Target, a recombinase family protein from Gardnerella (possibly a single domain of it): MAHIPYGYRIVDGKAVIDEKEAQKVRELFRKFLEFGTISETARAVNIDKTHSVISNILKNKTYLGTSLYPSLLDEETFYKVQQLRANNFRKNLVQQS

Starting design, a 63-residue minibinder: SKKEILEELLEIVEILRQFLDEIEEIVEEIVEENGINPKPPDKMMDMMFYMLDIIEDELEEAL

A model of the two together, with the target as the first chain:
């Protein structure tokens, strides 16, 4: 895997938390719970990432911690975001019908 | 092979993500340049990316 998730950097062959980027990740999750859309969240966090990149960040379980990557986000916050994304999807489908 | 087909489908999903990102950027540029006060398609964009996320996860599970 040639891609390092946003929020981490490599030091001496080990993945460590990049505190500046990690704060952006935590802010993305927190602001998404507040605003409920990726576009509003991206503007509020002032992050220069595409919708696709932000979507991938919000779904990425790596932030809970793996054998290679230290945890930078708690489970409660992570799964609240997943729940909100699923609920928003269902609400939007009903409104389209 | 089945694995090769699934990997090709994942590449197609990635291309679709890039296409959606480009459309969103173009719409944002038009809005900004013209001073339009549009209703942004935020909910529709979120829906489309969420659907791609689900498809991607299912393809990865099938590998």

The site is mostly helical. It includes a polar stretch at target T50, H51 and S52, a neighbouring patch from T37 to R43, the basic residues K59 and R85, and a nonpolar surface around F89 and L93. The binder meets it with two helices, the second supplying most of the contacts. All structures and binding outcomes here are computed predictions, and none comes from an assay.

The first variant, D53G+E56L, ranks worse than the starting design. In the start, binder D53 hydrogen-bonds to target S55 and forms salt bridges with K59 and R85, while binder E56 also pairs with K59. The variant has no reliable pose, plausibly because it strips negative charge from opposite a basic patch and puts flexible glycine in a helix.

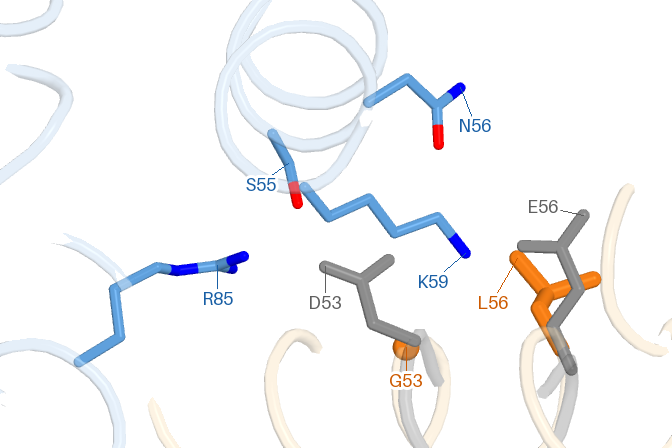
D53G+E56L is laid onto the earlier design's pose near target S55, N56, K59 and R85, with old side chains gray, new ones orange and target residues blue. Dashes in these pictures mark polar contacts in a single prediction; the text goes by what most predictions agree on, which may be fewer bonds.

D42Y+E56D leaves predicted binding about the same, so the start remains the incumbent. Binder Y42 rests on target T37 and S39 as the aspartate did, but loses the hydrogen bond to S39 and replaces the salt bridge to R43 with a hydrogen bond. Binder D56 still pairs with target K59, suggesting that a shorter acid can serve there.

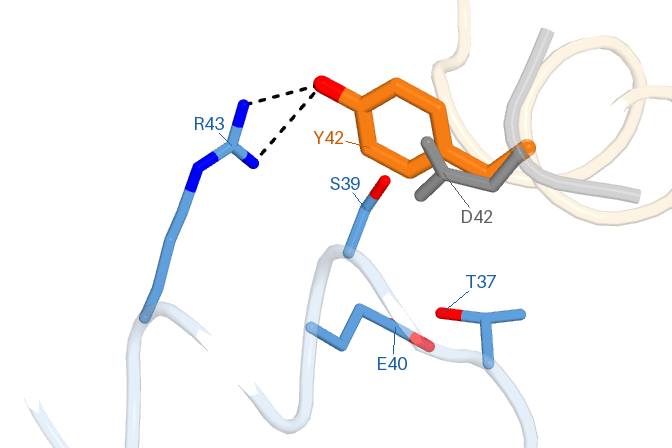
D42Y is shown with target T37, S39, E40 and R43.

K43E+Y50H is a poorer predicted binder and is dropped. In helix 2 of the incumbent, K43 lies against target N92, and Y50 covers target R85, A86 and F89. The variant cannot be placed with confidence. Histidine offers less nonpolar surface than tyrosine, but the charge reversal at binder position 43 may also matter.

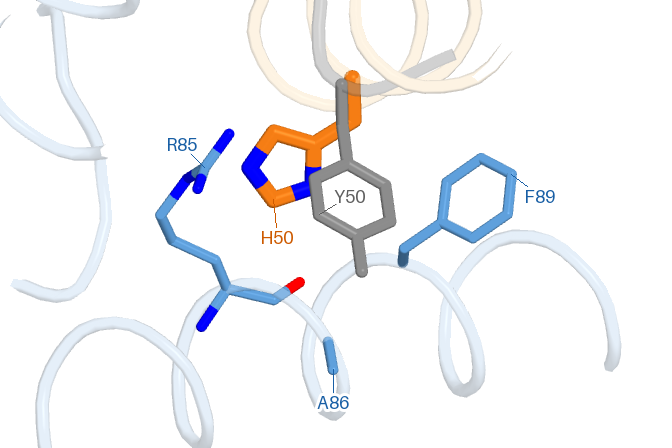
Y50H is shown with target R85, A86 and F89.

F49P+E56W is expected to reduce affinity and is also set aside. It removes the binder phenylalanine lying against target H51 and S52, along with an acidic partner of target K59. No dependable pose results. Proline lacks a backbone amide hydrogen and may distort helix 2, although its effect is not separated from that of the tryptophan.

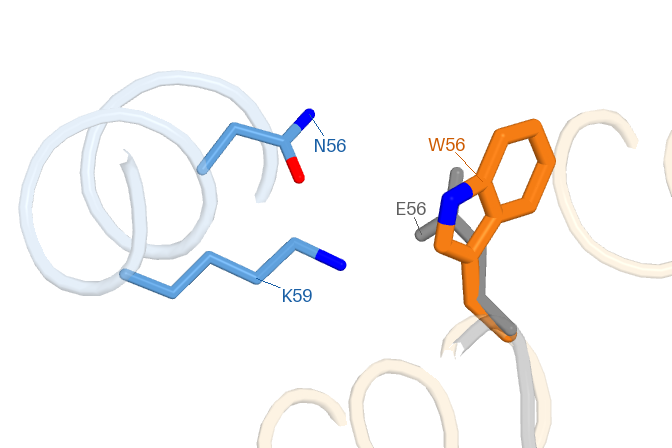
E56W is laid onto the earlier design's pose beside target N56 and K59.

F19I+F49H ranks better and becomes the incumbent. Binder H49 keeps the contacts with target H51 and S52 and adds I38 and S55, so a smaller, polar ring may suit this largely polar surface. Position 19, in helix 1, has no consistent target contact before or after, though an indirect contribution remains possible. The gain comes despite the loss of some polar interactions, including the salt bridge from binder D53 to target K59.

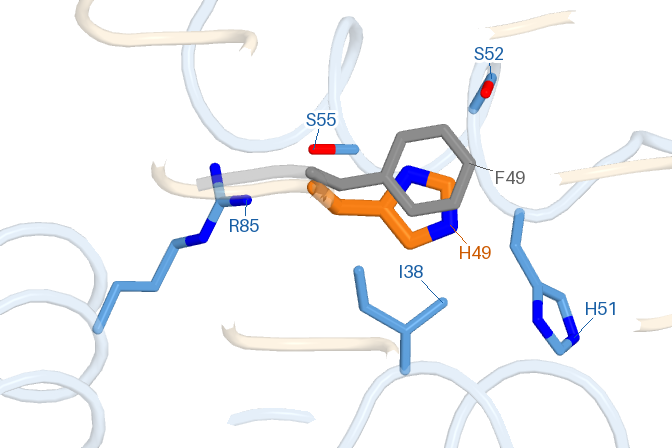
F49H is shown with target I38, H51, S52, S55 and R85.

R17M+E28L is predicted to bind far worse and is discarded. In the incumbent's helix 1, R17 lies against target S52 with a backbone hydrogen bond, while E28 only grazes target S39 and H51. The variant's pose is uncertain. Both replacements are unable to form good side-chain hydrogen bonds, which may be costly beside these polar residues.

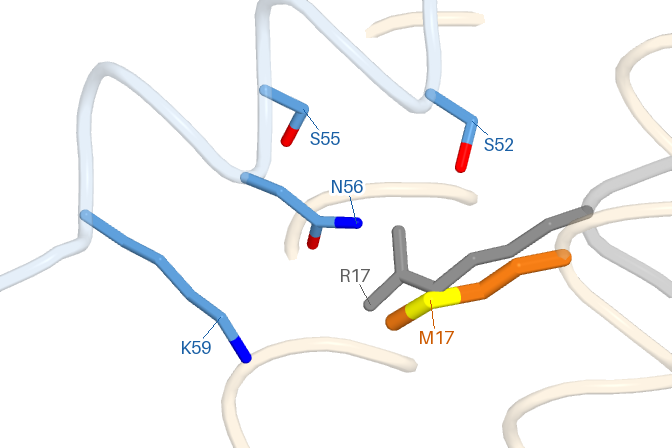
R17M is shown with target S52, S55, N56 and K59.

R17K+M45F is a far better predicted binder, and both edits are carried forward. Binder K17 preserves the interactions with target S52, adds a hydrogen bond to N56, and avoids the arginine's close approach to the like-charged K59. Position 45, in helix 2, makes no sustained target contact with either side chain. The lysine offers the more visible explanation, but F45 could help through the binder's own packing.

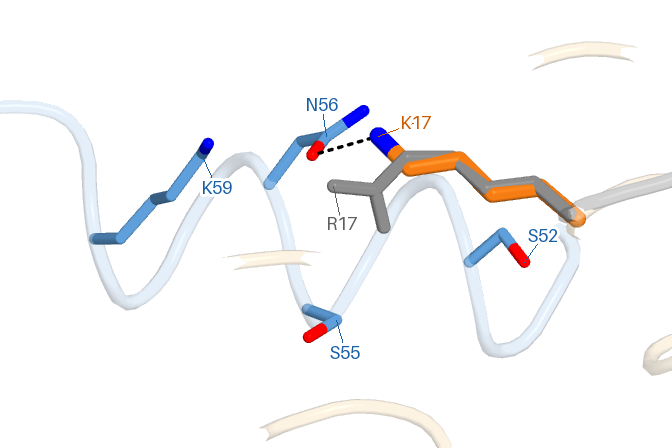
R17K is shown with target S52, S55, N56 and K59.

With D21N+D53I, the design ranks far worse, and the incumbent stands. Binder D21 hydrogen-bonds to target T50 and S52, including the S52 backbone, and binder D53 engages target S55 and R85. The variant yields no trustworthy pose. Asparagine is probably a weaker acceptor in this network, and isoleucine can form neither a side-chain hydrogen bond nor a salt bridge.

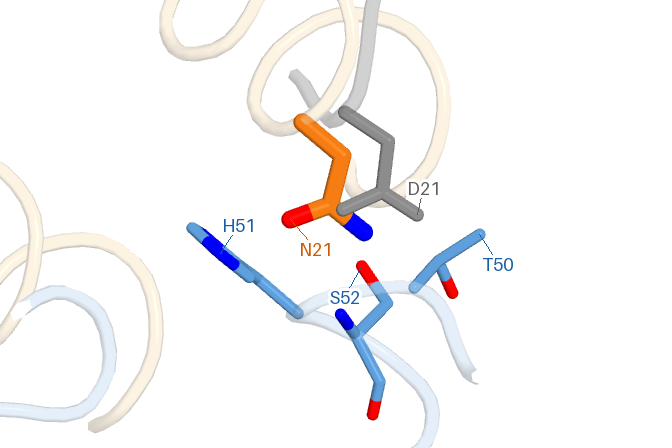
D21N is laid onto the earlier design's pose beside target T50, H51 and S52.

L6I+E28Y+V31I is expected to enhance affinity and takes over as the incumbent. Where binder E28 only brushed the target, Y28 rests on target S39 and hydrogen-bonds to it. A ring bearing a hydroxyl plausibly supplies both reach and a polar partner. Binder positions 6 and 31, also in helix 1, form no lasting target contacts, and their share of the gain is unknown.

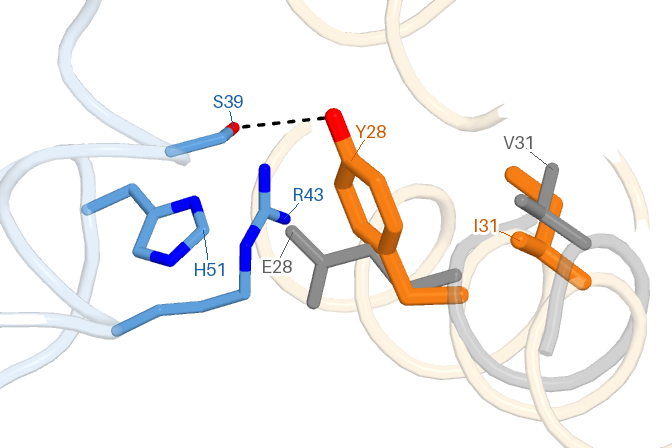
E28Y+V31I is shown with target S39, R43 and H51.

E24D+E56S is a much poorer predicted binder and is not kept. Binder E24 had packed against and hydrogen-bonded to target H51, and binder E56 had paired with target K59. No pose is well supported afterward. Aspartate may be too short to reach H51, and serine gives up the charge that the earlier D56 retained.

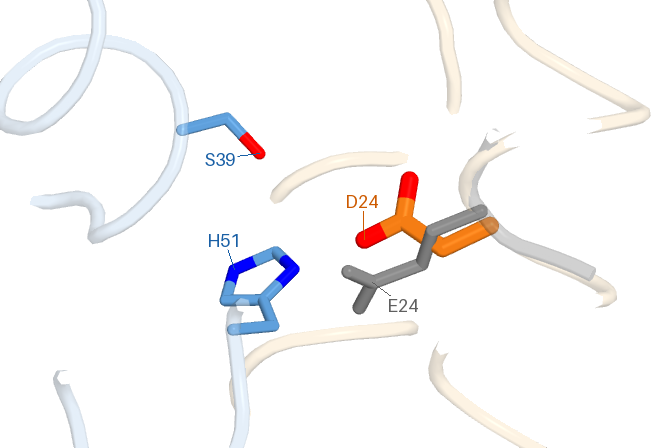
E24D is shown with target S39 and H51.

L16Q+M47F+H49F ranks far worse, leaving the incumbent in place. Binder F47 still meets target F89, N92 and L93 but loses the methionine's contact with Q96. Restoring binder F49 forfeits target I38 and S55, consistent with a preference for histidine, and binder K17 loses its bond to target N56. Position 16 stays off the interface, although glutamine there might weaken the binder's helical packing.

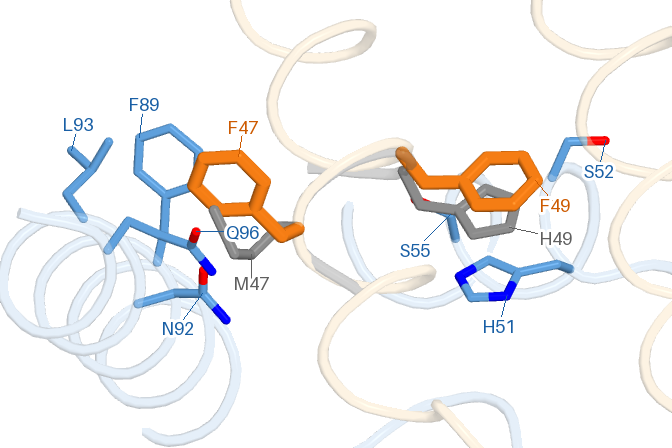
M47F+H49F is shown with target H51, S52, S55, F89, N92, L93 and Q96.

For D42H+M47K+D57Q, predicted affinity falls sharply, and the edits are dropped. The variant, whose pose is unresolved, removes the salt bridges from binder D42 to target R43 and from binder D57 to target K59. It also brings a charge to the surface around target F89 and L93. Since Y42 was tolerated earlier, losing the R43 bridge alone seems an unlikely explanation.

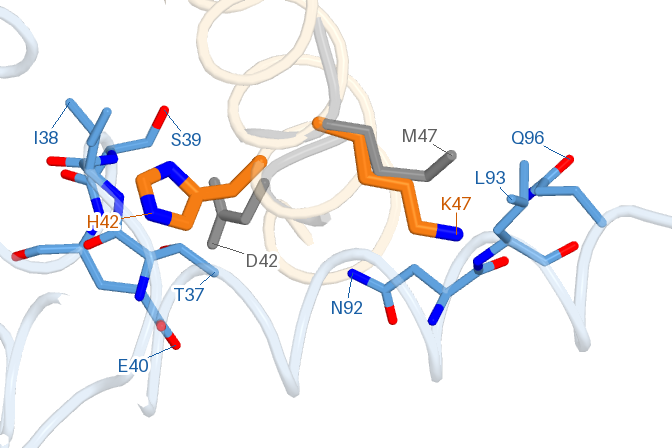
D42H+M47K is laid onto the earlier design's pose near target T37, I38, S39, E40, N92, L93 and Q96.

E22K+I54L ranks about level with the incumbent and is not adopted. Neither binder position touches the target consistently, before or after, which fits the tolerance of a charge reversal in helix 1 and a conservative swap in helix 2.

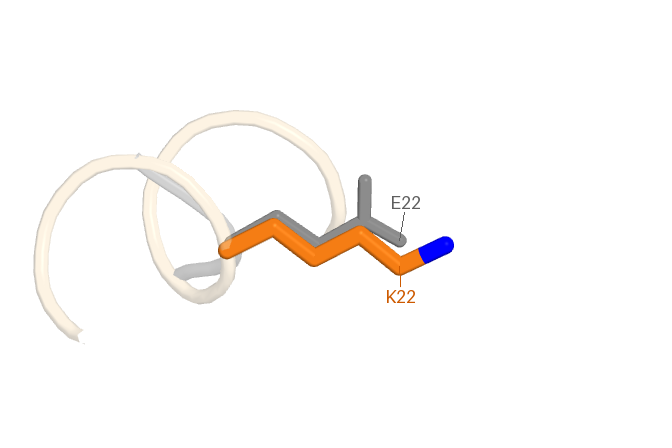
E22K is shown, with no target residue close enough to draw.

K3R+K43N+M47F is predicted to bind much worse and is rejected. In the incumbent, K3 is off the interface, K43 lightly touches target T37, N92 and Q95, and M47 fits against target F89, N92, L93 and Q96. The variant has no confident placement. Since M47 is the most engaged of these, a rigid ring replacing its flexible chain is the likeliest cause.

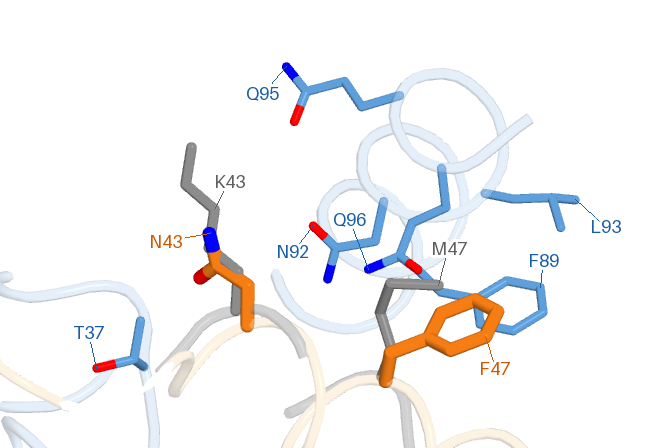
M47F+K43N is shown with target T37, F89, N92, L93, Q95 and Q96.

D46P+M47W ranks far below the incumbent, which is retained. Binder D46 had rested on target T37 and hydrogen-bonded to the backbone of I38. Proline removes that acceptor and may disturb helix 2, while tryptophan may crowd the methionine's site. With no reliable pose, both explanations remain inferences.

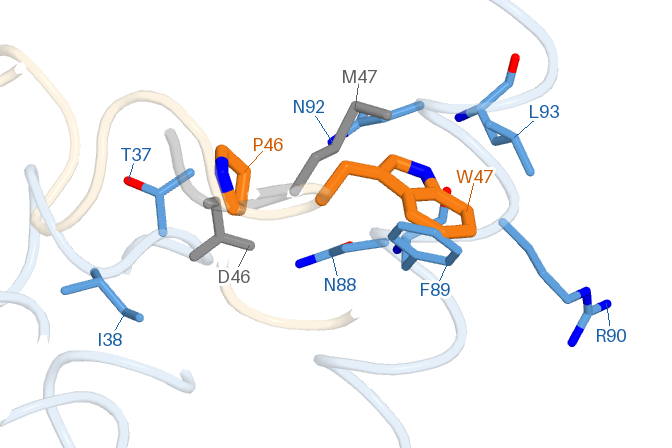
M47W+D46P is laid onto the earlier design's pose near target T37, I38, N88, F89, R90, N92 and L93.

I15E+E32K is expected to leave affinity essentially unchanged and is not carried forward. Both helix 1 positions lack steady target contacts in either design. Binder K17 now comes close to the like-charged target K59, without an evident penalty.

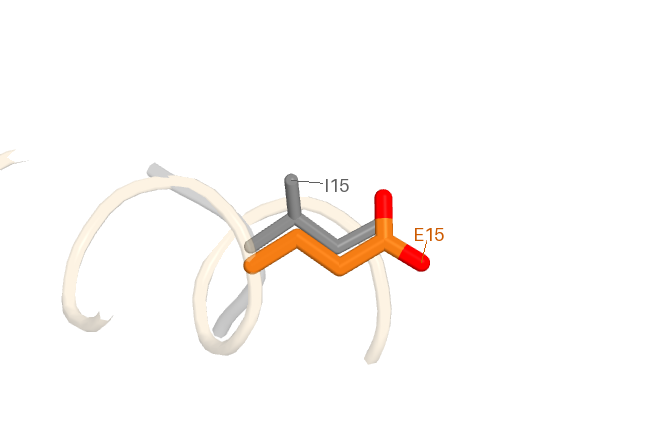
I15E is shown, with no target residue close enough to draw.

The best design overall carries L6I+R17K+F19I+E28Y+V31I+M45F+F49H. It ranks far better than the start, and its interface is predicted with confidence.

Final design: SKKEIIEELLEIVEILKQILDEIEEIVYEIIEENGINPKPPDKMFDMMHYMLDIIEDELEEAL

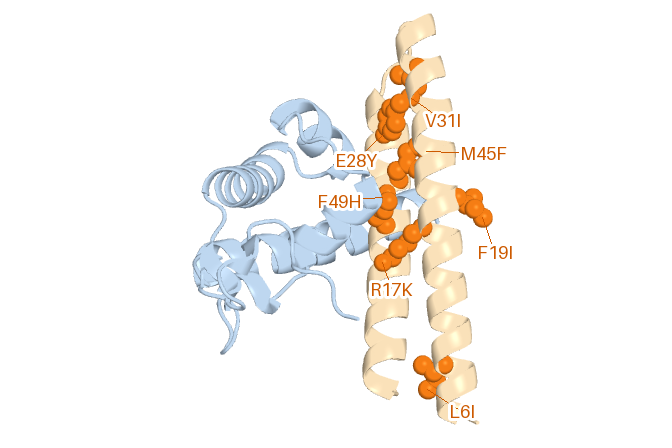
The final complex is shown with the target pale blue, the binder pale orange and the side chains that differ from the start as orange spheres.

Because every variant combines edits, preferences at individual positions are inferred. On binder helix 1, the predictions favor hydrogen-bonding side chains: lysine at 17 for target S52 and N56, aspartate at 21 for T50 and S52, the longer glutamate at 24 for H51, and tyrosine at 28 for S39.

On helix 2, they favor histidine at 49 against target I38, H51, S52 and S55, and aspartate at 46 for the I38 backbone. Acids at binder 53, 56 and 57 complement target K59 and R85, with either acid tolerated at 56, while position 42 accepts aspartate or tyrosine. The surface around target F89 is covered by binder M47, Y50 and M51, with flexible methionine preferred at 47 in every comparison. The predictions disfavor aromatic or charged replacements at 47, proline in helix 2, and removal of the acids facing the target's basic patch.